# Mutations in a minibinder designed against glutamate synthase

The target is glutamate synthase from Bacilli, possibly a single domain of it: MGISFSVLSSGSTGNATIVRNENTTLLIDAGLSARRIEELLREREMTGDEIDGILVTHEHSDHIRGLGAVARKYNLPVYANEQTWEAMNRSIGKIAEENQIVLESHEVKDFGSLRVEPFEISHDAAAPVGIASMMETRS

The starting design is a 68-residue minibinder: MTIDFHLLSADGDTRTFRVTVRDDDNRERAVMELRLDLRTMEVEVRGEPPESDAREAIRALRKLVALR

Computed backbone of the complex, before any changes:
Amino acid sequence: MGISFSVLSSGSTGNATIVRNENTTLLIDAGLSARRIEELLREREMTGDEIDGILVTHEHSDHIRGLGAVARKYNLPVYANEQTWEAMNRSIGKIAEENQIVLESHEVKDFGSLRVEPFEISHDAAAPVGIASMMETRS
Amino acid sequence: MTIDFHLLSADGDTRTFRVTVRDDDNRERAVMELRLDLRTMEVEVRGEPPESDAREAIRALRKLVALR
């Protein structure tokens, strides 16, 4: 019905979170192998085909370990600020140019009926961001 | 371990979530309600979850909605 979050994994073993409503599913970070992310999605009766995009908070390995594989397998747009892209580009392998999308802090982006605003956080990374608010939009 | 947050209400700067913690076998381990104040980032836990599950759920929630 409304917005829900599923933290698939958190901590030093890897970070990956699903944010969804009835119409839109986003993956925030992909810090596990693609296979592990797919296993965790299946346990929630979801598949990677349902993901509409991947948002990356920062470039540490426990946030991007499976990013390239998931993005390539499902042909997903990947959103990160420019500094995060520069820091992680060599670590994630090839991402199709049309899927390499820059989203800066405080830029509001609508993903279907989800509205997302990244914001800067204090973290030991290039330019870490958190996801400040997620609201349903009405068309 | 996985943690599911379902938004129950949004009232001003207060967000209330039903939170379910599941183990690696996808079995429910804890259920709690978290009431977050976006101005202070203080979180009230309702229910009686194991303390470690509450701590992990609070940390995950703050990470997702920090500073708003």
């Amino acid at each position: 019905m409304g917005i829900s979050f599923s933290v698939l994994s958190s901590g030093s073993t890897g970070n990956a979170t699903i944010v969804r409503n009835e119409n839109t599913t986003l993956l925030i970070d992909a810090g596990l192998s693609a296979r592990r992310i797919e296993e965790l999605l299946r346990e929630r009766e979801m598949t990677g085909d349902e993901i509409d995009g991947i948002l990356v908070t920062h470039e540490h390995s426990d946030h991007i370990r499976g990013l390239g594989a998931v993005a390539r397998k499902y042909n997903l747009p990947v959103y990160a600020n420019e500094q995060t892209w520069e820091a992680m580009n060599r670590s994630i392998g090839k991402i199709a140019e049309e899927n390499q999308i820059v989203l800066e802090s405080h830029e509001v982006k609508d993903f279907g009926s989800l509205r997302v605003e990244p914001f800067e956080i204090s973290h030991d990374a290039a330019a870490p961001v958190g996801i400040a608010s997620m609201m349903e939009t009405r068309s | 371990m996985t943690i599911d947050f379902h938004l129950l209400s949004a009232d001003g700067d207060t967000r209330t979530f039903r939170v379910t913690v599941r183990d690696d076998d996808n079995r429910e381990r804890a259920v709690m309600e978290l009431r977050l104040d976006l101005r202070t980032m203080e979180v009230e836990v309702r229910g009686e979850p194991p303390e470690s599950d509450a701590r992990e759920a609070i940390r995950a929630l703050r990470k997702l909605v920090a500073l708003r």

The site on the target includes the strand residues S4 to S9, N15, T17, V19, F119 and I131 to M135, the loop residues G2 and I3, and the helical residues R36, L40, E43 and R44. All structures and binding outcomes here are computed, and none is measured.

Each step mutates the working design, the best binder so far, and is compared with it. Residues belong to the binder unless identified as the target's. The starting design cannot be placed on the target with confidence, so its contacts are unknown.

## The binder's first strand

Step 1 introduces T2I, replacing a small polar side chain near the start of the first strand with a hydrophobic one. With this mutation, binding is expected to decrease. The variant also lacks a reliable pose, so no contact explains the result, and the mutation is discarded.

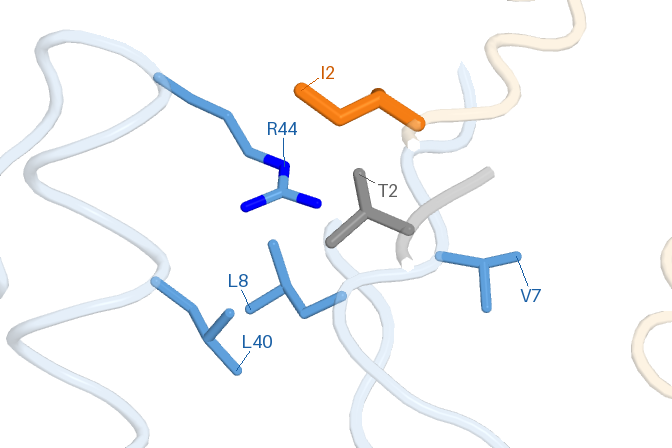
T2I near target V7, L8, L40 and R44, with the old side chain in gray, the new one in orange and target residues in blue. Dashes in these pictures mark polar contacts in a single prediction; the description keeps to bonds found in a majority of the models.

Step 2 combines D4H and H6I in the first strand with K63H in the helix. The variant is predicted to perform worse against the target and is set aside. Its placement remains uncertain, and the effects of the three mutations cannot be separated.

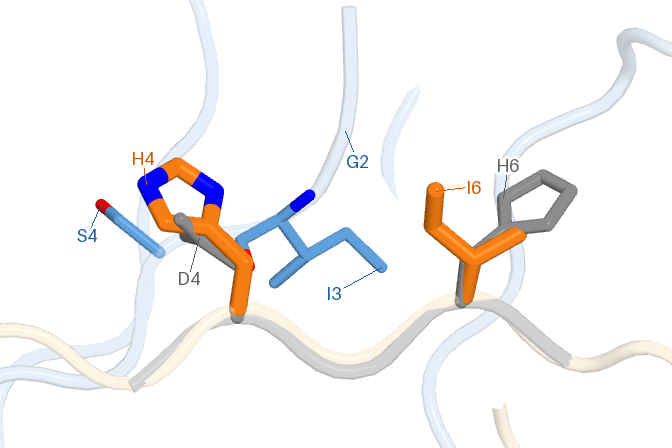
D4H and H6I near target G2, I3 and S4, with the old binder laid onto the new pose.

Step 3 tests F5L, trading an aromatic ring in the first strand for a smaller aliphatic group. The variant is dropped, as its predicted binding is weaker. There is still no dependable complex to interpret.

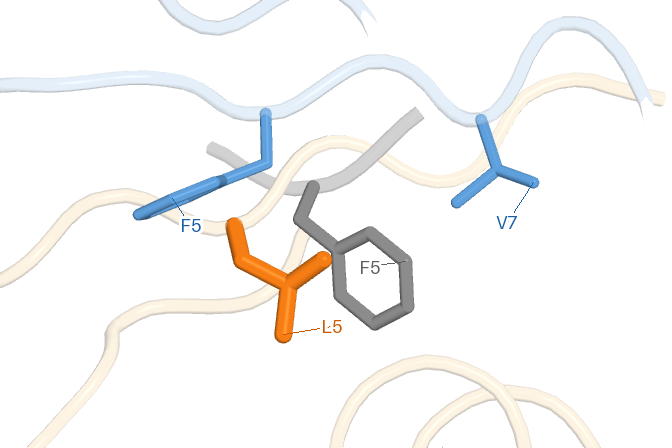
F5L beside target F5 and V7.

Step 4 enlarges the same side chain with F5W. This shifts modelled binding unfavorably, again without a settled pose. Neither hydrophobic replacement helps, and the starting sequence remains the working design.

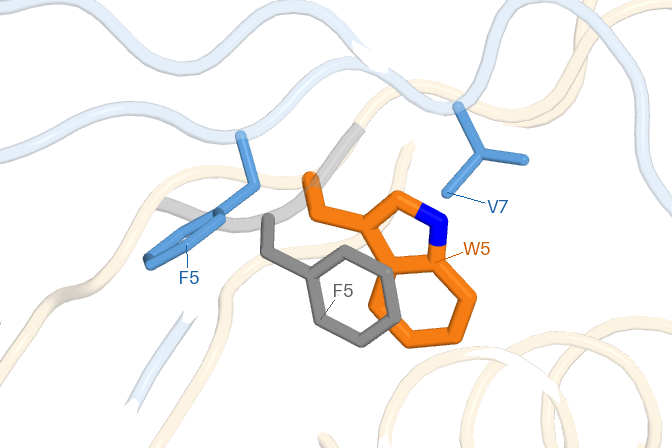
F5W beside target F5 and V7.

## The helix and C-terminal tail

Step 5 makes A66F in the loop that forms the binder's tail, where the alanine has no established contacts. Binding is expected to increase, and the variant becomes the working design. The complex now has a confident pose, in which F66 forms a backbone-to-backbone hydrogen bond with target S133. That bond does not require a phenyl ring, so the side chain may act indirectly, by influencing how the tail lies.

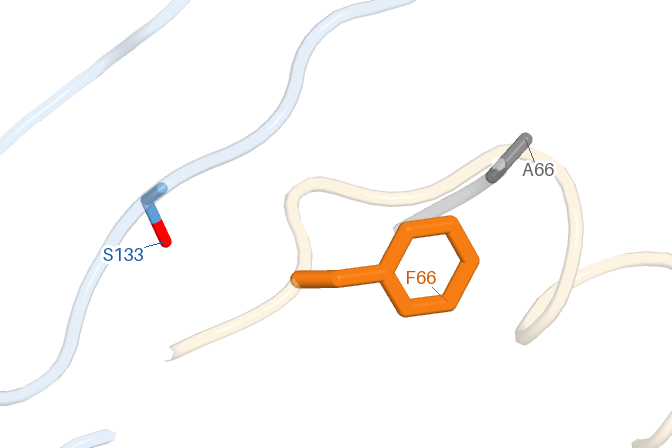
A66F near target S133, with the old binder laid onto the new pose.

Step 6 applies L64V to a helix residue that rests against target F5 and T17. The variant is predicted to perform on par with the working design and is not retained. The shorter valine keeps target F5 but loses target T17, while L61 gains contact with target F5. The two changes in packing may offset each other.

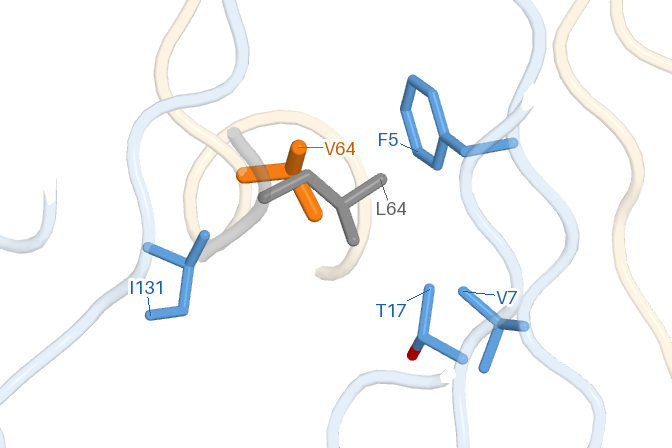
L64V among target F5, V7, T17 and I131.

Step 7 combines F5K, L64I and R68V. Beforehand, binder F5 lies against target F5 and shares a backbone hydrogen bond with it, L64 contacts target F5 and T17, and the terminal R68 grazes target S133, M134 and M135. The variant is dropped, with far weaker predicted binding. The confident pose disappears. Placing a charged lysine against an aromatic surface is a plausible cause, but none of the mutations is isolated.

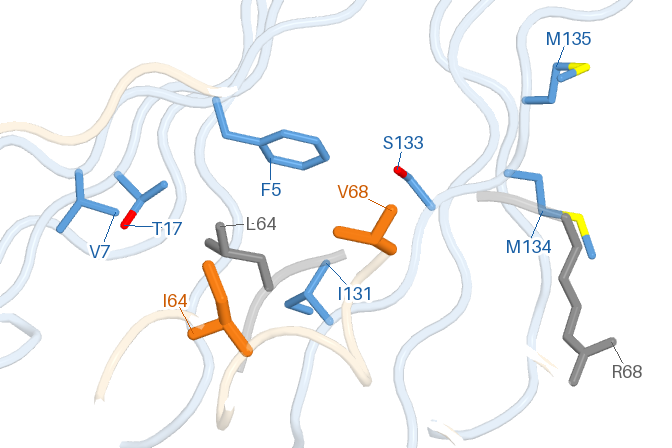
L64I and R68V near target F5, T17 and S133 to M135, with the variant laid onto the earlier pose.

Step 8 pairs T2I with F66G. T2 contacts target L8 and R44 and hydrogen-bonds to the arginine, while F66 has its backbone bond to target S133. Together the mutations shift modelled binding sharply for the worse and are rejected. Again no reliable pose remains. Isoleucine lacks threonine's hydroxyl and glycine makes the tail more flexible, so either or both could be responsible.

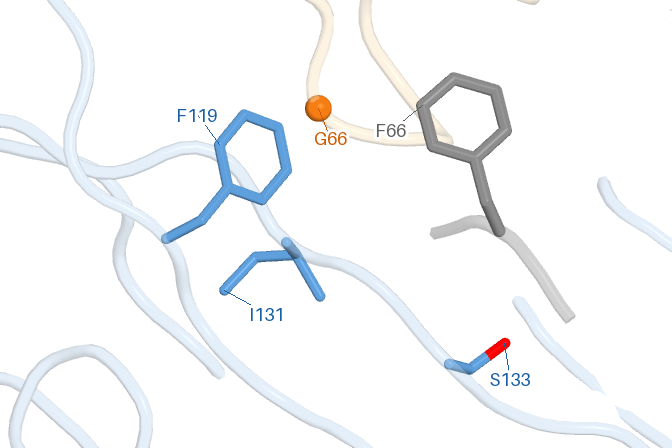
F66G near target F119, I131 and S133, with the variant laid onto the earlier pose.

## The paired strands and their surroundings

Step 9 makes F5G, removing the ring that lies against target F5 beside their shared backbone bond. Binding is expected to increase greatly, and the mutation is carried forward. G5 preserves the backbone bond, and L64 gains contact with target V19, although T2 loses target L8 and L67 loses target I3. Glycine usually destabilizes a strand, but here it probably makes room for the target's ring to settle against the binder. This reading fits the poorer predictions for leucine, tryptophan and the lysine-containing variant, all of which keep a large side chain here.

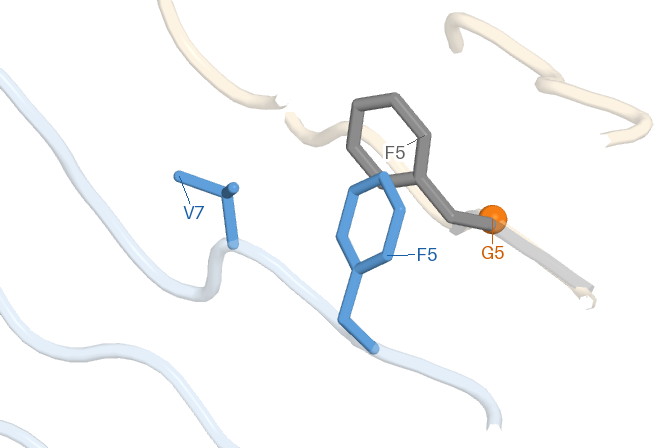
F5G opposite target F5 and V7.

Step 10 combines H6E in the first strand with L67Y in the tail, where the old residues contact target S4 and M134, respectively. The variant is predicted to perform better and becomes the working design. E6 only brushes target I3 and S4, while Y67 lies against target M135. T2 regains target L8, and R22 comes near the like charge of target R44. Aromatic rings pair well with methionine, which may contribute, but the gain belongs to both mutations jointly.

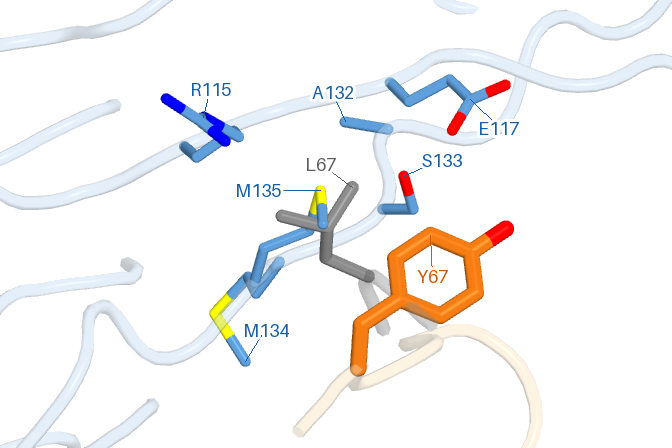
L67Y near target R115, E117 and A132 to M135.

Step 11 tests L7E. The leucine, in the first strand, contacts target M1 and I3 and pairs with the I3 backbone. The prediction is neither gain nor loss, so the working design stands. E7 keeps the pairing, lies against target G2 and I3, and adds a hydrogen bond to that isoleucine's backbone. F17 also reaches target I3. These additions may compensate for the lost hydrophobic contact with target M1.

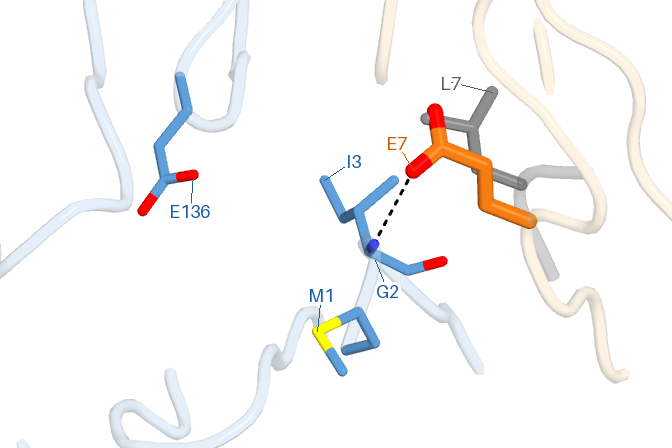
L7E near target M1, G2, I3 and E136.

Step 12 makes Y67F, removing the hydroxyl from the ring that rests on target M135. Modelled binding shifts unfavorably, and tyrosine stays. The phenylalanine contacts target E117 and A132 instead, T2 loses target L8, and R22 moves away from target R44. The hydroxyl may help orient the ring by favoring a partly exposed position, although no hydrogen bond from it is identified.

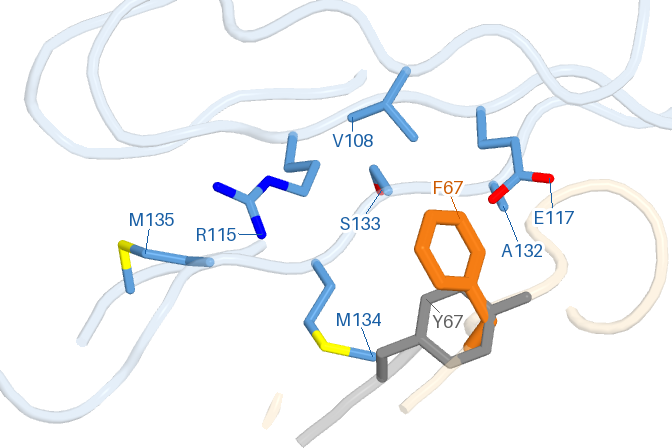
Y67F near target R115, E117 and A132 to M135.

Step 13 combines T2I, L7E and L64V. At this point T2 contacts target L8 and bonds to target R44, L7 meets target M1 and I3, and L64 lies against target F5, V19 and M134. Binding is expected to increase, and all three mutations are kept.

The pose shifts. I2 only skims target V7, L8, L40 and R44, while E7 repeats its contacts from step 11. V64 retains target F5 and V19, and its backbone bonds to target S133. Elsewhere, F17 gains target I3, N26 hydrogen-bonds to target R44, and V65 loses target F119. None of these mutations helped when tried singly, so the benefit may depend on their combination or on changes made since those tests.

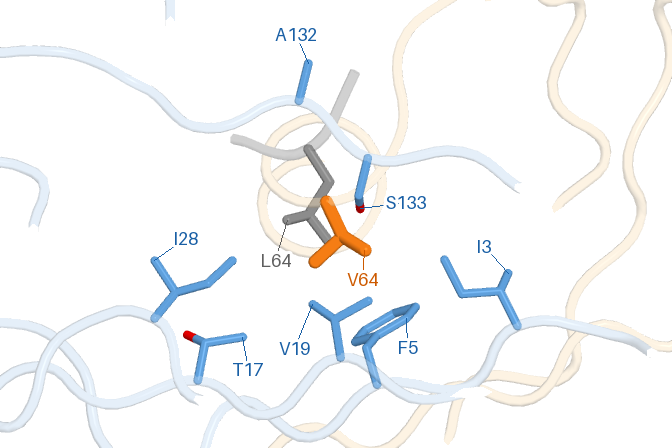
L64V among target I3, F5, T17, V19 and S133.

## The second strand and the edges of the interface

Step 14 applies R22F to a second-strand arginine that sits near the like-charged target R44. The variant is predicted to perform about as well as the working design and is not adopted. F22 lies against target R44, and I2 makes firmer contact with target L8 and R44. Replacing a possible repulsion with packing brings no net benefit, perhaps because solvent already screens the two charges.

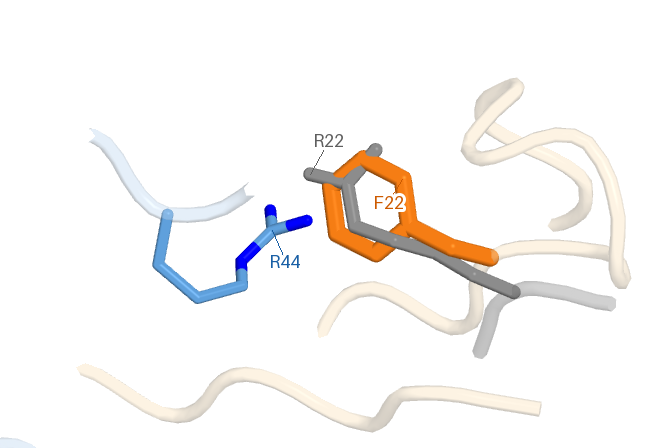
R22F beside target R44.

Step 15 makes E7N. The glutamate contacts target G2 and I3, with a hydrogen bond to the I3 backbone in addition to the strand pairing. The variant is dropped, as predicted binding is far weaker. N7 keeps the pairing and touches target I3, but loses the extra bond and target G2. F17 also loses target I3, and N26 loses target E43. Asparagine may be too short for the polar contact while offering less hydrophobic surface than leucine, which matched glutamate in step 11.

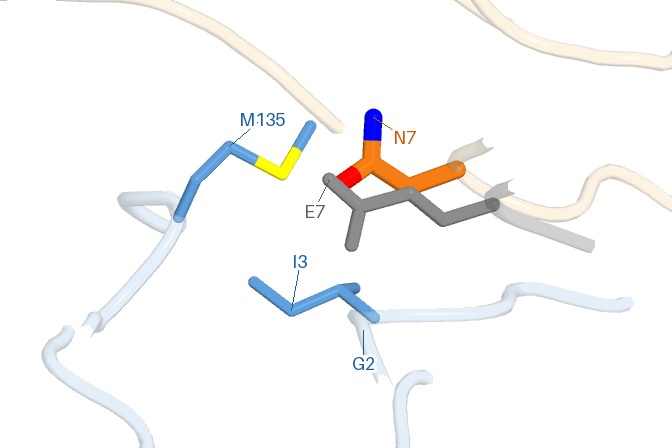
E7N near target G2, I3 and M135.

Step 16 introduces L61Y at a helix position that rests against target F5. Modelled binding shifts strongly for the worse, and leucine is retained. Y61 still touches target F5, and Y67 gains target A132 and M134, while N26 loses target E43. These contacts do not explain so large a decline, though the bulkier ring may crowd the space around target F5.

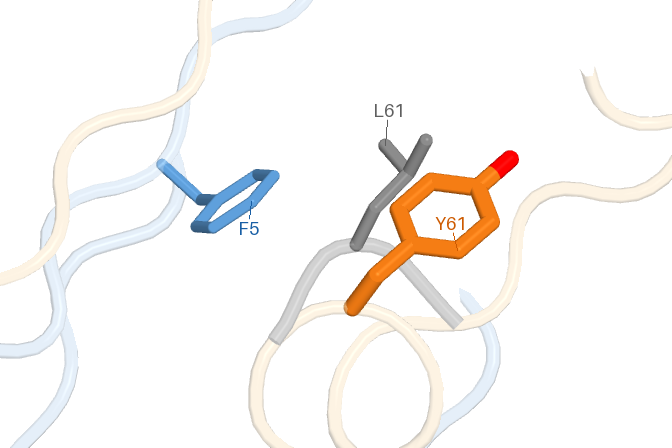
L61Y beside target F5.

Step 17 tests F66G alone, removing a ring that now lies against target A132. Binding is expected to increase, and the variant becomes the working design. G66 makes only faint contact with target F119, I131 and A132. The V64 bond gained in step 13 is lost, although the resulting model has a backbone-to-backbone bond between V64 and target S133. The contacts do not account for the gain. Given steps 5 and 8, phenylalanine may have helped the earlier pose and become dispensable as the interface changed.

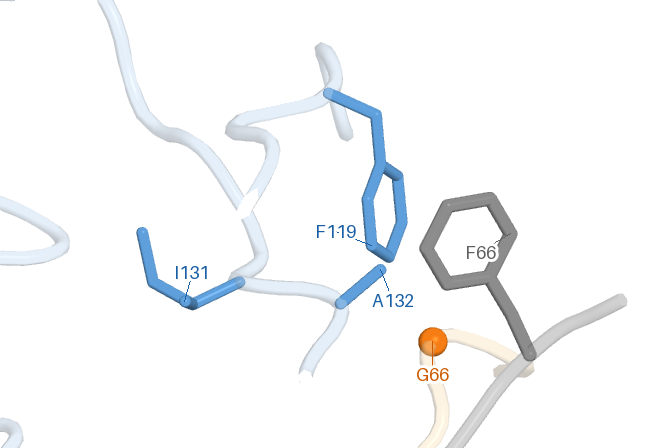
F66G near target F119, I131 and A132, with the old binder laid onto the new pose.

Step 18 makes I3E in the first strand, where the isoleucine's backbone pairs with target V7. The variant is predicted to perform worse and is discarded. E3 keeps the pairing and adds contact with target V7, and A60 gains target F5, while N26 loses target E43. A carboxylate probably suits this hydrophobic neighborhood poorly, and glutamate favors strands less than isoleucine does.

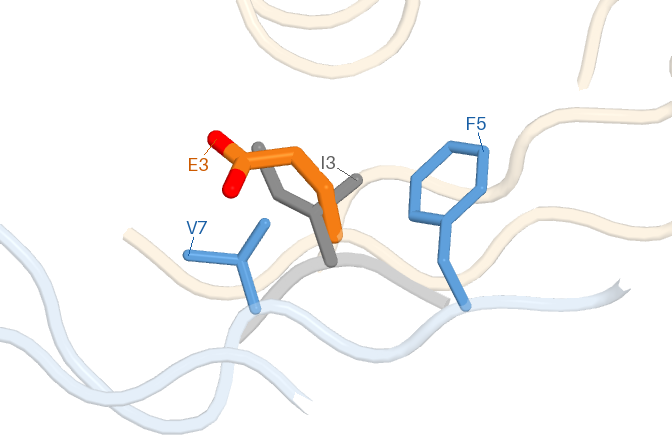
I3E beside target F5 and V7.

## The complete interface

The best design comes from step 17 and carries T2I, F5G, H6E, L7E, L64V, A66G and L67Y. It has a confidently modelled interface and is predicted to bind far better than the start.

Its sequence is: MIIDGEELSADGDTRTFRVTVRDDDNRERAVMELRLDLRTMEVEVRGEPPESDAREAIRALRKVVGYR

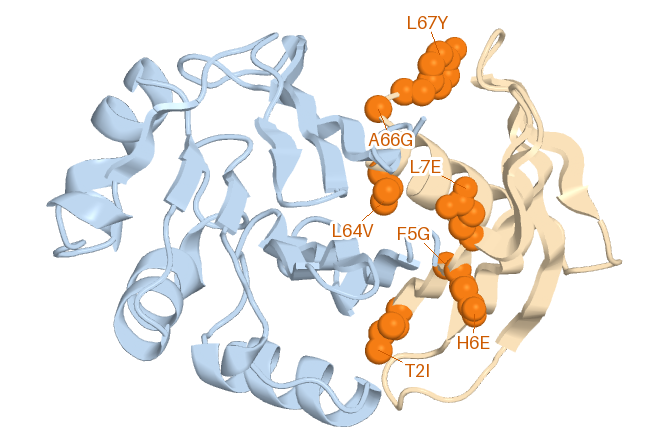
The final complex, with the target in pale blue, the binder in pale orange and side chains that differ from the start as orange spheres.

The predictions favor a binder that pairs a strand with the target's N-terminal segment, joining binder positions 3, 5 and 7 to target V7, F5 and I3 through backbone hydrogen bonds. Along this strand they favor isoleucine over glutamate at position 3, glycine at 5, and a side chain with the reach of glutamate or leucine at 7.

Hydrophobic residues surround target F5. F17 contacts it along with target I3, L61 rests against it, and V64 spans it and target V19 while bonding to the target S133 backbone. On the polar side, D4 hydrogen-bonds to target S6 and forms a salt bridge with target R44, and N26 meets target E43 and R44. F17, D4 and N26 are supported by their modelled contacts, as none was mutated alone.

In the tail, the predictions favor tyrosine over phenylalanine at 67, and glycine at 66 only in the later interface. They argue against large side chains at 5, asparagine at 7 and tyrosine at 61, and against counting on an added contact to improve a design.